# Substitutions in a minibinder against a Variovorax DUF1566 protein

The target was a DUF1566 domain-containing protein from Variovorax.

Target sequence: MTTTLEAVKARQAELDKMIKELQLRAEAIVTTITTPETHIELRAGEHYAGAVLDETGRIEHHLVLMAARPSERLNWDDAMKWATEVGGVLPDRQEQALLFANCKPHLEAAWHWSSQAHEEDASYAWYCDFSTATSSAPTRATRVAPLPSAGFEPFGPSILLS

Starting minibinder: PTVEISLDDLRRQLAENDGRATYTLVDDGVRYRLTIAEAVQDPDDPNIYDLELAIQPVGPPEGLAGRVQARLDGNRLTMDVALPR

This is the structural model for those sequences.
């Protein structure tokens, strides 16, 4: 029983074919997601901003932009407190991206606080500059004086719904 | 990173540009806009300034804002800032 070069080549070609077939089957796998039926009440002036997904692609919660707005510009600590007092939370940065994408007409073209402090230096917090996408359109002049600070204006709180 | 600016230039910009001073800094090839909106000398140490500032990369809308201390040496204000990375 002698192994020949052609016999080895034939076995190699067979293995290559089997590998290719396994790869094609893996690429053809269809996955599905099932979303539960969900009813979300929106009060006057509230707007649905979408669903936040977890790392597995399942809905973690739904995001609603509340109508409440602070009467004045707030520093980050006061903005966090204000959001809780009106029954919501400040959005995190992922939620700000959803709000920017889906709720632009209902948001001031200004800087908006997120709920996230800087990971390494808590004297900073993250904000999103909503004026960059909407600054080219004619806007009403804001009735408030320009901030002596960097123009920190809190974002409307979001309601987390499960 | 450490940032150094001129106190005279900072005061001039705050007076001339509606209470805002703007600087560009580059770190690791990335350009950032630094905006300073307030500079208050520490009442107990004339060589310390409390700055209200924001740092944002040129392009992306996300930035960091907060209050930091800067040290004055002559006409130079020096501060350490966090970058939005």
């Amino acid at each position: 029983m002698t192994t020949t070069l052609e016999a080895v080549k034939a076995r190699q070609a067979e293995l290559d074919k089997m590998i290719k077939e396994l790869q094609l089957r893996a690429e053809a796998i269809v996955t599905t997601i099932t979303t539960p039926e969900t009813h979300i009440e929106l009060r006057a002036g509230e707007h649905y901003a979408g669903a936040v997904l977890d790392e597995t692609g399942r809905i973690e919660h739904h995001l609603v932009l509340m109508a409440a707005r602070p009467s004045e510009r707030l520093n980050w600590d006061d903005a966090m407190k204000w959001a809780t007092e009106v029954g919501g939370v400040l959005p995190d940065r992922q939620e700000q991206a959803l709000l920017f994408a889906n709720c632009k007409p209902h948001l001031e073209a200004a800087w908006h606080w997120s709920s996230q402090a800087h990971e390494e230096d808590a004297s900073y917090a993250w904000y999103c500059d909503f004026s960059t996408a909407t600054s080219s359109a004619p806007t009403r002049a804001t009735r408030v004086a320009p901030l002596p600070s960097a123009g920190f204006e809190p974002f409307g709180p979001s309601i987390l719904l499960s | 990173p450490t940032v150094e600016i001129s106190l005279d230039d900072l005061r001039r910009q705050l007076a001339e540009n509606d209470g805002r001073a703007t600087y560009t800094l580059v770190d690791d090839g990335v350009r950032y806009r630094l905006t300073i909106a307030e500079a208050v000398q520490d009442p107990d140490d004339p060589n310390i300034y409390d700055l209200e500032l924001a740092i944002q990369p040129v392009g992306p809308p996300e930035g960091l804002a907060g209050r930091v201390q800067a040290r004055l040496d002559g006409n130079r204000l020096t501060m350490d800032v966090a970058l939005p990375r």

All structures and outcomes below came from computation, and none was measured in an experiment.

## 1. E38Q, E52F and A65P

This variant was expected to be a much weaker binder than its parent, the starting design, and could not be placed reliably. Binder E38 had no steady contact, and E52 lay against target F152. A65, in strand 5, packed on target W113 and Y127 and shared a backbone hydrogen bond with A125. Proline lacks an amide hydrogen and may have broken that pairing, although A65P was not tested alone.

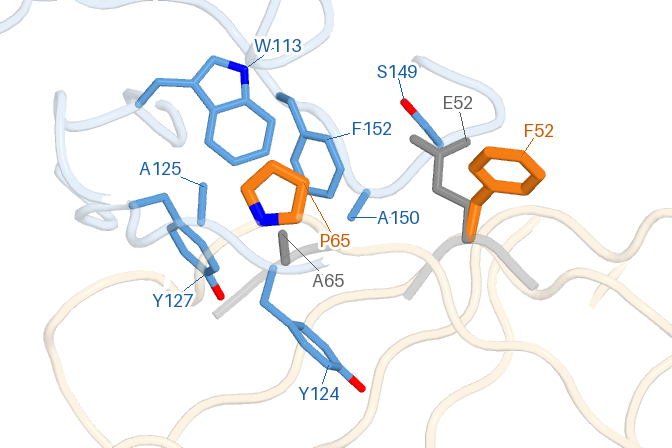
A65P and E52F laid onto the parent's pose near target W113, A125, Y127 and F152, with old side chains gray, new ones orange and target residues blue. These views use one predicted model apiece and draw its polar contacts as dashes; the description keeps to bonds found in a majority of the models.

## 2. R67K

R67K was predicted to impair binding, leaving the binder's position uncertain. The arginine only grazed target S123 and lysine kept its charge, so the contacts offered no explanation.

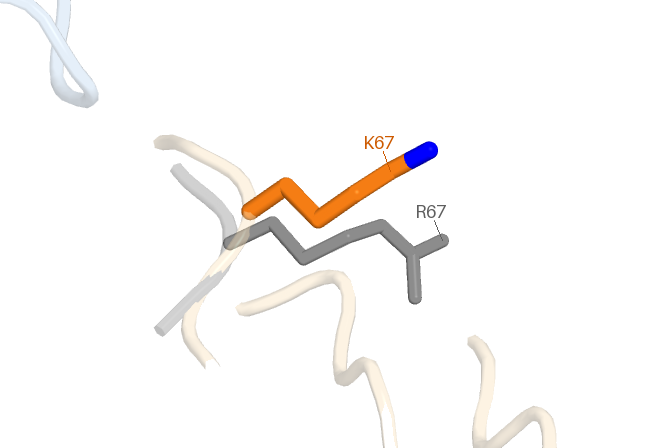
R67K, with no target residue close enough to be drawn.

## 3. Q56L

The modelled interaction got much weaker with Q56L, and no dependable pose emerged. In strand 4, the binder's glutamine had hydrogen-bonded to target Y127. A leucine side chain cannot do so, which probably cost a polar anchor.

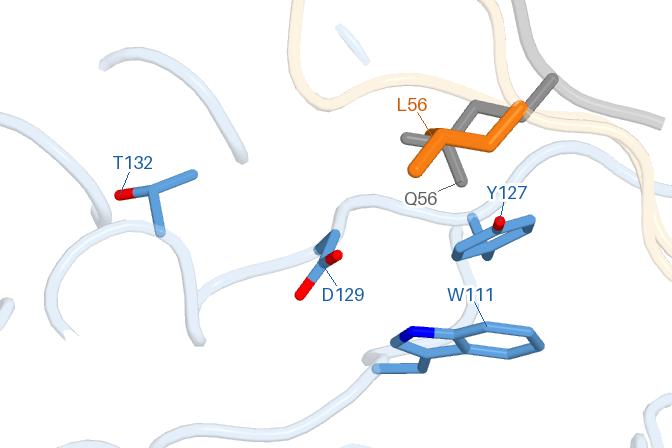
Q56L beside target W111, Y127, D129 and T132.

## 4. G19T, R20M and L64V

These substitutions came out far behind in the prediction, without a credible placement. Binder G19 made no lasting contact, and R20 brushed target L147 and S149 to G151. L64 packed against target H118, Y124 and W126. The shorter valine may have underfilled that aromatic patch, but the loop changes could also have contributed.

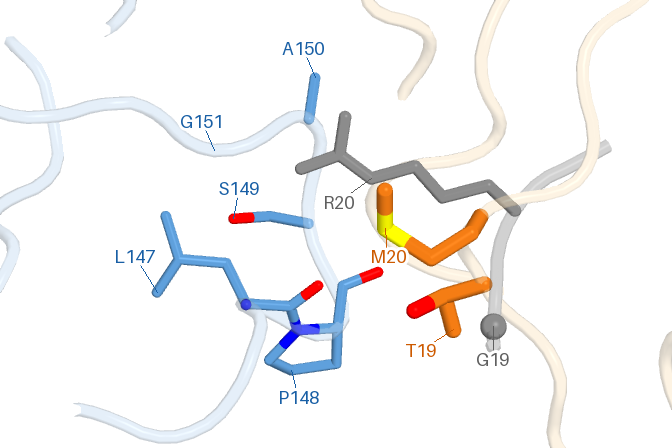
R20M and G19T laid onto the parent's pose near target L147 to G151.

## 5. E62D

E62D was computed to be unfavorable and gave no trustworthy pose. The binder's glutamate had rested on target R93 and W126 and formed a salt bridge with R93. Aspartate kept the charge but was shorter, suggesting that reach mattered here.

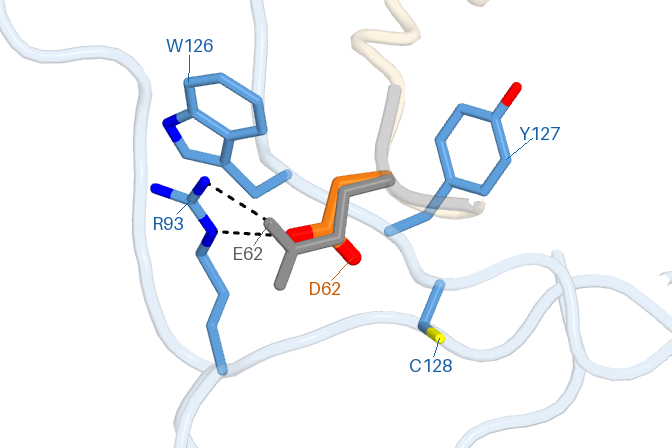
E62D near target R93, W126, Y127 and C128.

## 6. R85Y

Replacing the binder's last residue with tyrosine was predicted to impair binding severely. R85 had only skimmed target W126, too little to account for the variant's failure to dock convincingly.

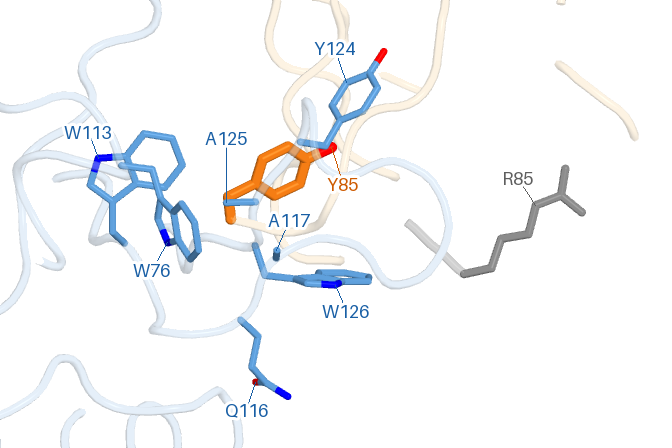
R85Y laid onto the parent's pose near target W113, Y124 and W126.

## 7. A37Y

The A37Y variant was expected to be a much stronger binder and became the parent. The alanine, in strand 3, had no steady contact, whereas the tyrosine packed on target W111 in a shifted pose. Its ring probably widened the interface by covering more of the tryptophan.

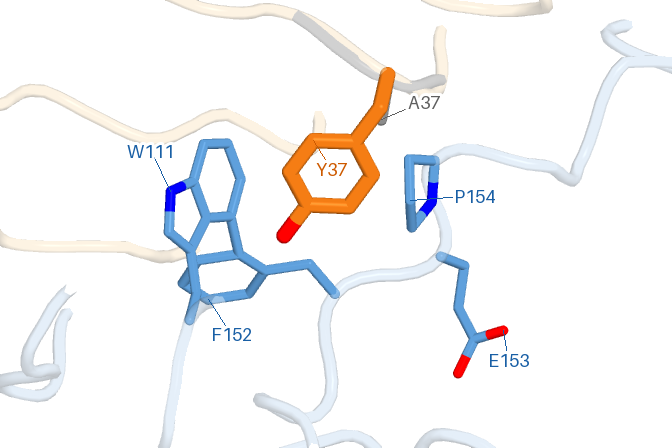
A37Y near target W111, F152 and P154, with the old binder laid onto the new pose.

## 8. L53M

L53M fell far behind the new parent in the prediction. The binder moved, and the leucine's faint contact with target Y124 disappeared. So small a loss hardly explained the result, though leucine may have helped support strand 4.

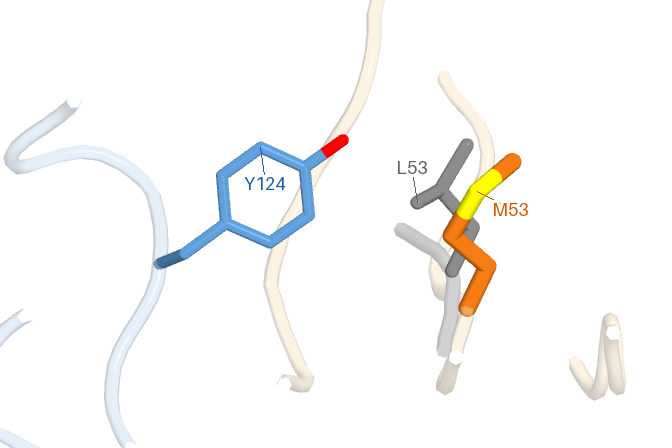
L53M beside target Y124.

## 9. D80L

With D80L, predicted binding stayed about the same, and the parent was kept. The pose shifted, but either side chain at this strand 6 position made only glancing contact with target Y124, which probably made its chemistry unimportant.

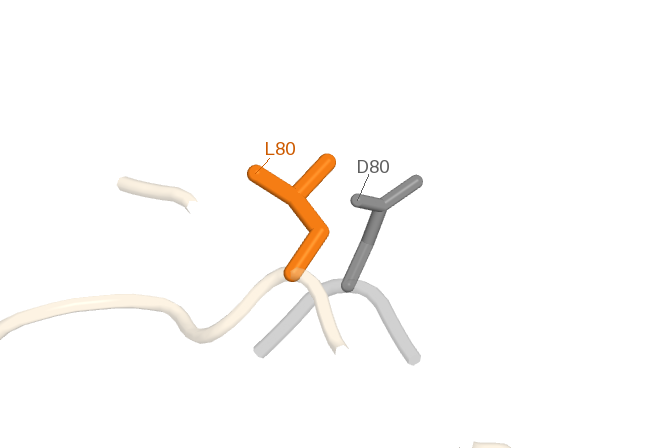
D80L, with no target residue near enough to be shown.

## 10. I55T

I55T was computed to be strongly unfavorable, and the complex became uncertain. The binder's isoleucine had packed on target Y124. Threonine is also branched but is smaller and carries a hydroxyl, which may have suited this nonpolar setting poorly.

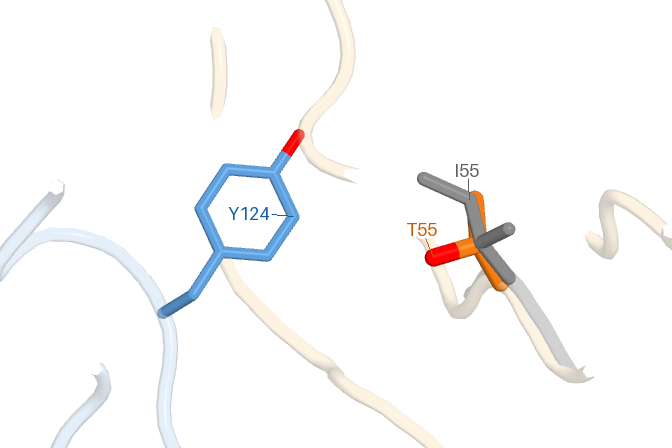
I55T beside target Y124.

## 11. A82E

A82E made the modelled interaction much weaker. At this binder loop position, glutamate kept alanine's backbone hydrogen bond and packing with target Y124 and also reached H118. However, it put negative charge near target E120 and D121, and repulsion probably outweighed the extra contact. As the pose shifted, binder I55 and Q56 stopped packing on target Y124 and Y127, respectively, and binder E62 traded its salt bridge to target R93 for packing.

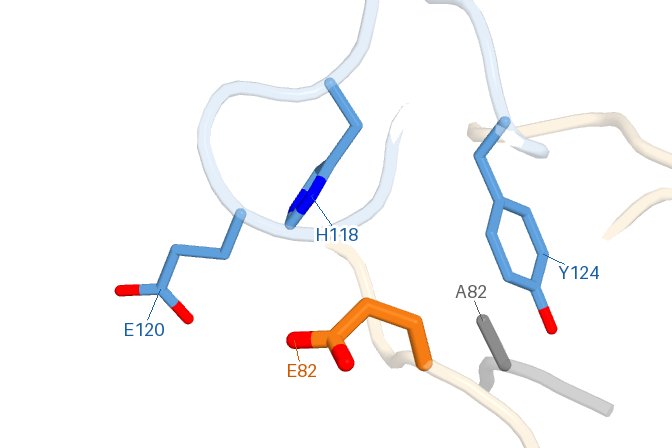
A82E among target H118, E120 and Y124.

## 12. L53Q

The L53Q variant was expected to bind far more weakly and had no well-defined pose. As with L53M, the leucine's light touch on target Y124 explained little. With both a polar and a nonpolar replacement faring badly, its shape may have mattered within the binder.

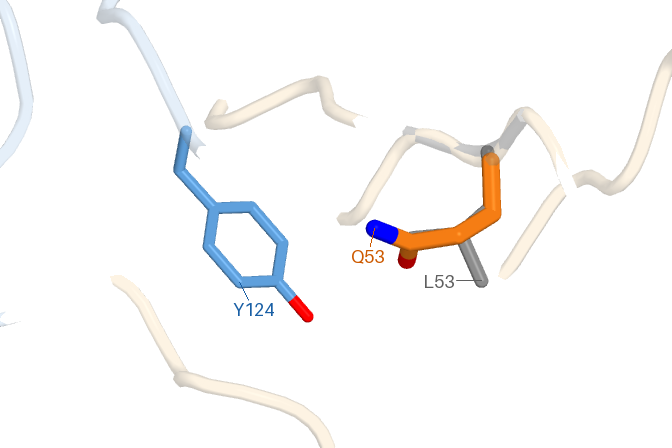
L53Q laid onto the parent's pose beside target Y124.

## 13. Y37F, L64E and R67L

Together, these substitutions were predicted to impair binding greatly, and the binder could not be positioned with confidence. Y37F removed the hydroxyl from the ring that lay on target W111, and R67L replaced a residue at the fringe of target S123. L64E brought a charge to the patch of target H118, Y124 and W126. That seemed the likeliest problem, but the effects could not be separated.

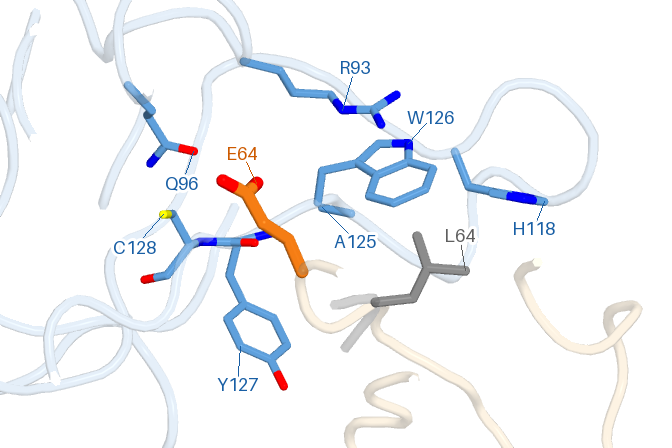
L64E laid onto the parent's pose near target H118, W126 and Y127.

## 14. R11V, E38W and Q41Y

This combination was computed to be highly unfavorable. None of these binder positions held a steady contact before or after, so the effect was probably indirect. The pose moved, costing the packing of binder I55 on target Y124, that of binder Q56 on target Y127, and binder E62's salt bridge to target R93.

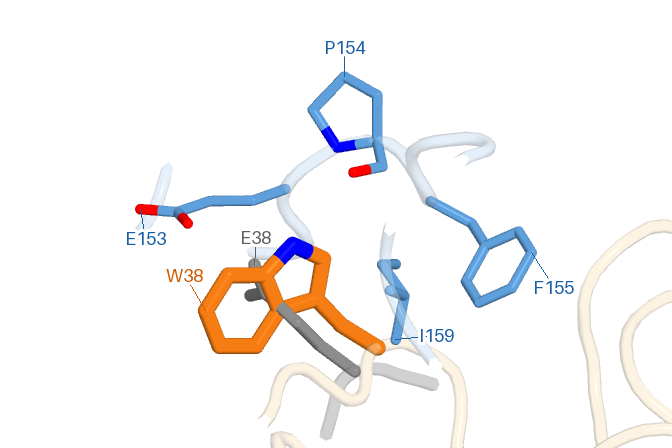
E38W near target E153, P154, F155 and I159.

## 15. P61S

P61S came out far behind in the prediction. Serine preserved the backbone hydrogen bond to target D129 but lost proline's packing on C128, and binder Q56 no longer packed on target Y127 in the altered pose. The proline ring probably both supplied nonpolar surface and stiffened the loop before strand 5.

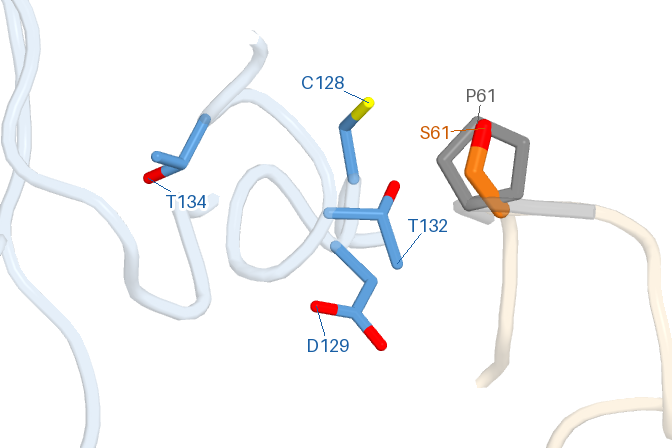
P61S near target C128, D129, T132 and T134.

## 16. R20F, I55V and E62M

The modelled interaction got stronger with these substitutions, and the variant became the parent. Binder F20 brushed target R143, where R20 had no steady contact. V55 stayed nonpolar, unlike the earlier threonine, but exchanged packing on target Y124 for a light touch on Y127. M62 gave up glutamate's salt bridge to target R93 and its contact with W126, packing instead on R93, Q96, A97 and C128. The pose shifted, and binder P61 gained packing on target F100.

Taken with E62D, this suggested that length mattered more than charge at position 62, although no substitution here could be credited alone.

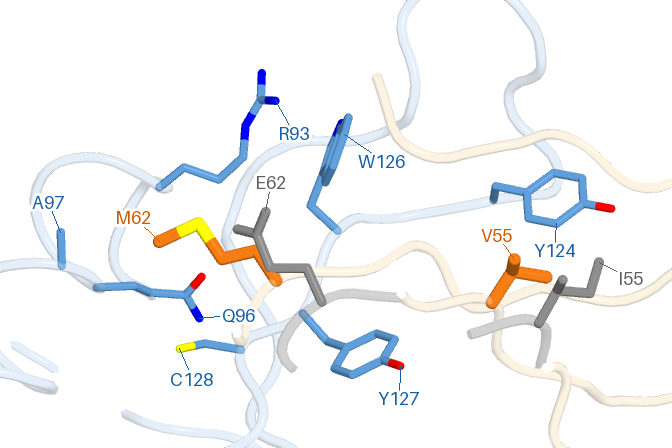
E62M and I55V near target R93, Q96, A97, Y124, Y127 and C128.

## 17. Q56R

Q56R was expected to give a much weaker binder and was not kept. Arginine formed a salt bridge with target D129 but lost glutamine's hydrogen bond to Y127 and its packing on both residues. The binder also moved, and its R67 lost a backbone hydrogen bond with target S123. As with Q56L, the result suggested that glutamine's fit against target Y127 was hard to replace.

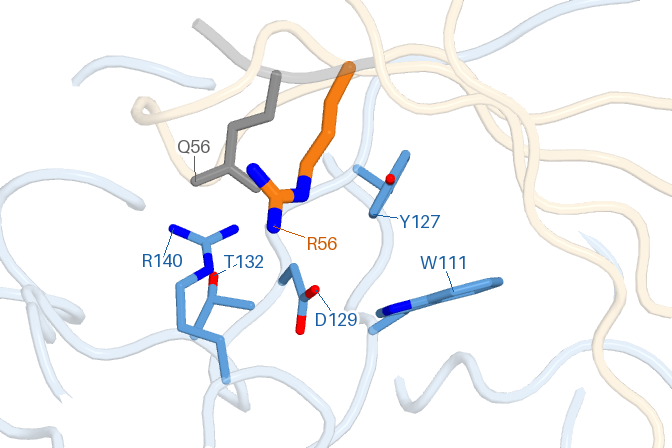
Q56R near target W111, Y127, D129 and R140.

## The final design and what the target wants

Variant 16 was the best overall, carrying A37Y, R20F, I55V and E62M. It had a confidently modelled interface and was predicted to bind far more strongly than the starting design.

Final sequence: PTVEISLDDLRRQLAENDGFATYTLVDDGVRYRLTIYEAVQDPDDPNIYDLELAVQPVGPPMGLAGRVQARLDGNRLTMDVALPR

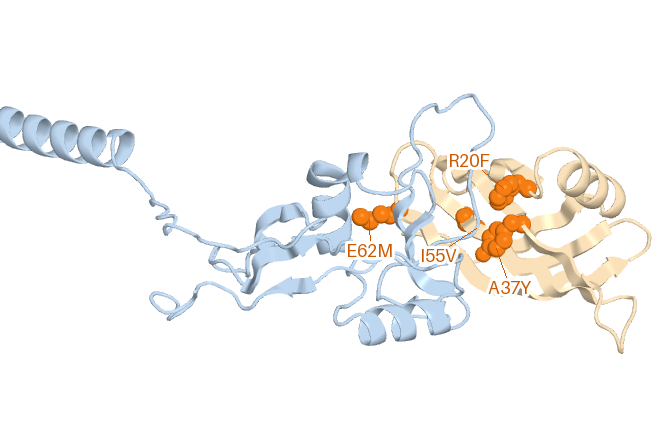
The whole final complex, with the target pale blue, the binder pale orange and side chains that differ from the start as orange spheres.

The predictions favored a binder that paired with the target's strand and covered the aromatic residues around it. Binder P61, G63, A65 and R67 made backbone hydrogen bonds to target D129, Y127, A125 and S123, respectively. Binder L64, V68, A82 and P84 covered the patch of target H118, Y124 and W126, while T35, Y37 and A54 lay on target W111. Binder R33 added a salt bridge to target D129.

The clearest preferences on the binder were for tyrosine at 37, glutamine at 56, proline at 61 and alanine over glutamate at 82. Less directly, the models supported a long side chain such as methionine at 62, a nonpolar branched one at 55, leucine at 64 and alanine at 65. They also favored keeping L53, R67 and R85, for reasons the contacts left unclear.

The predictions argued against negative charge near target E120 and D121, shortening binder residue 62, and trading Q56's contacts for a salt bridge. Proline in the paired strand and charge at binder position 64 also looked risky, though both were seen only in combinations.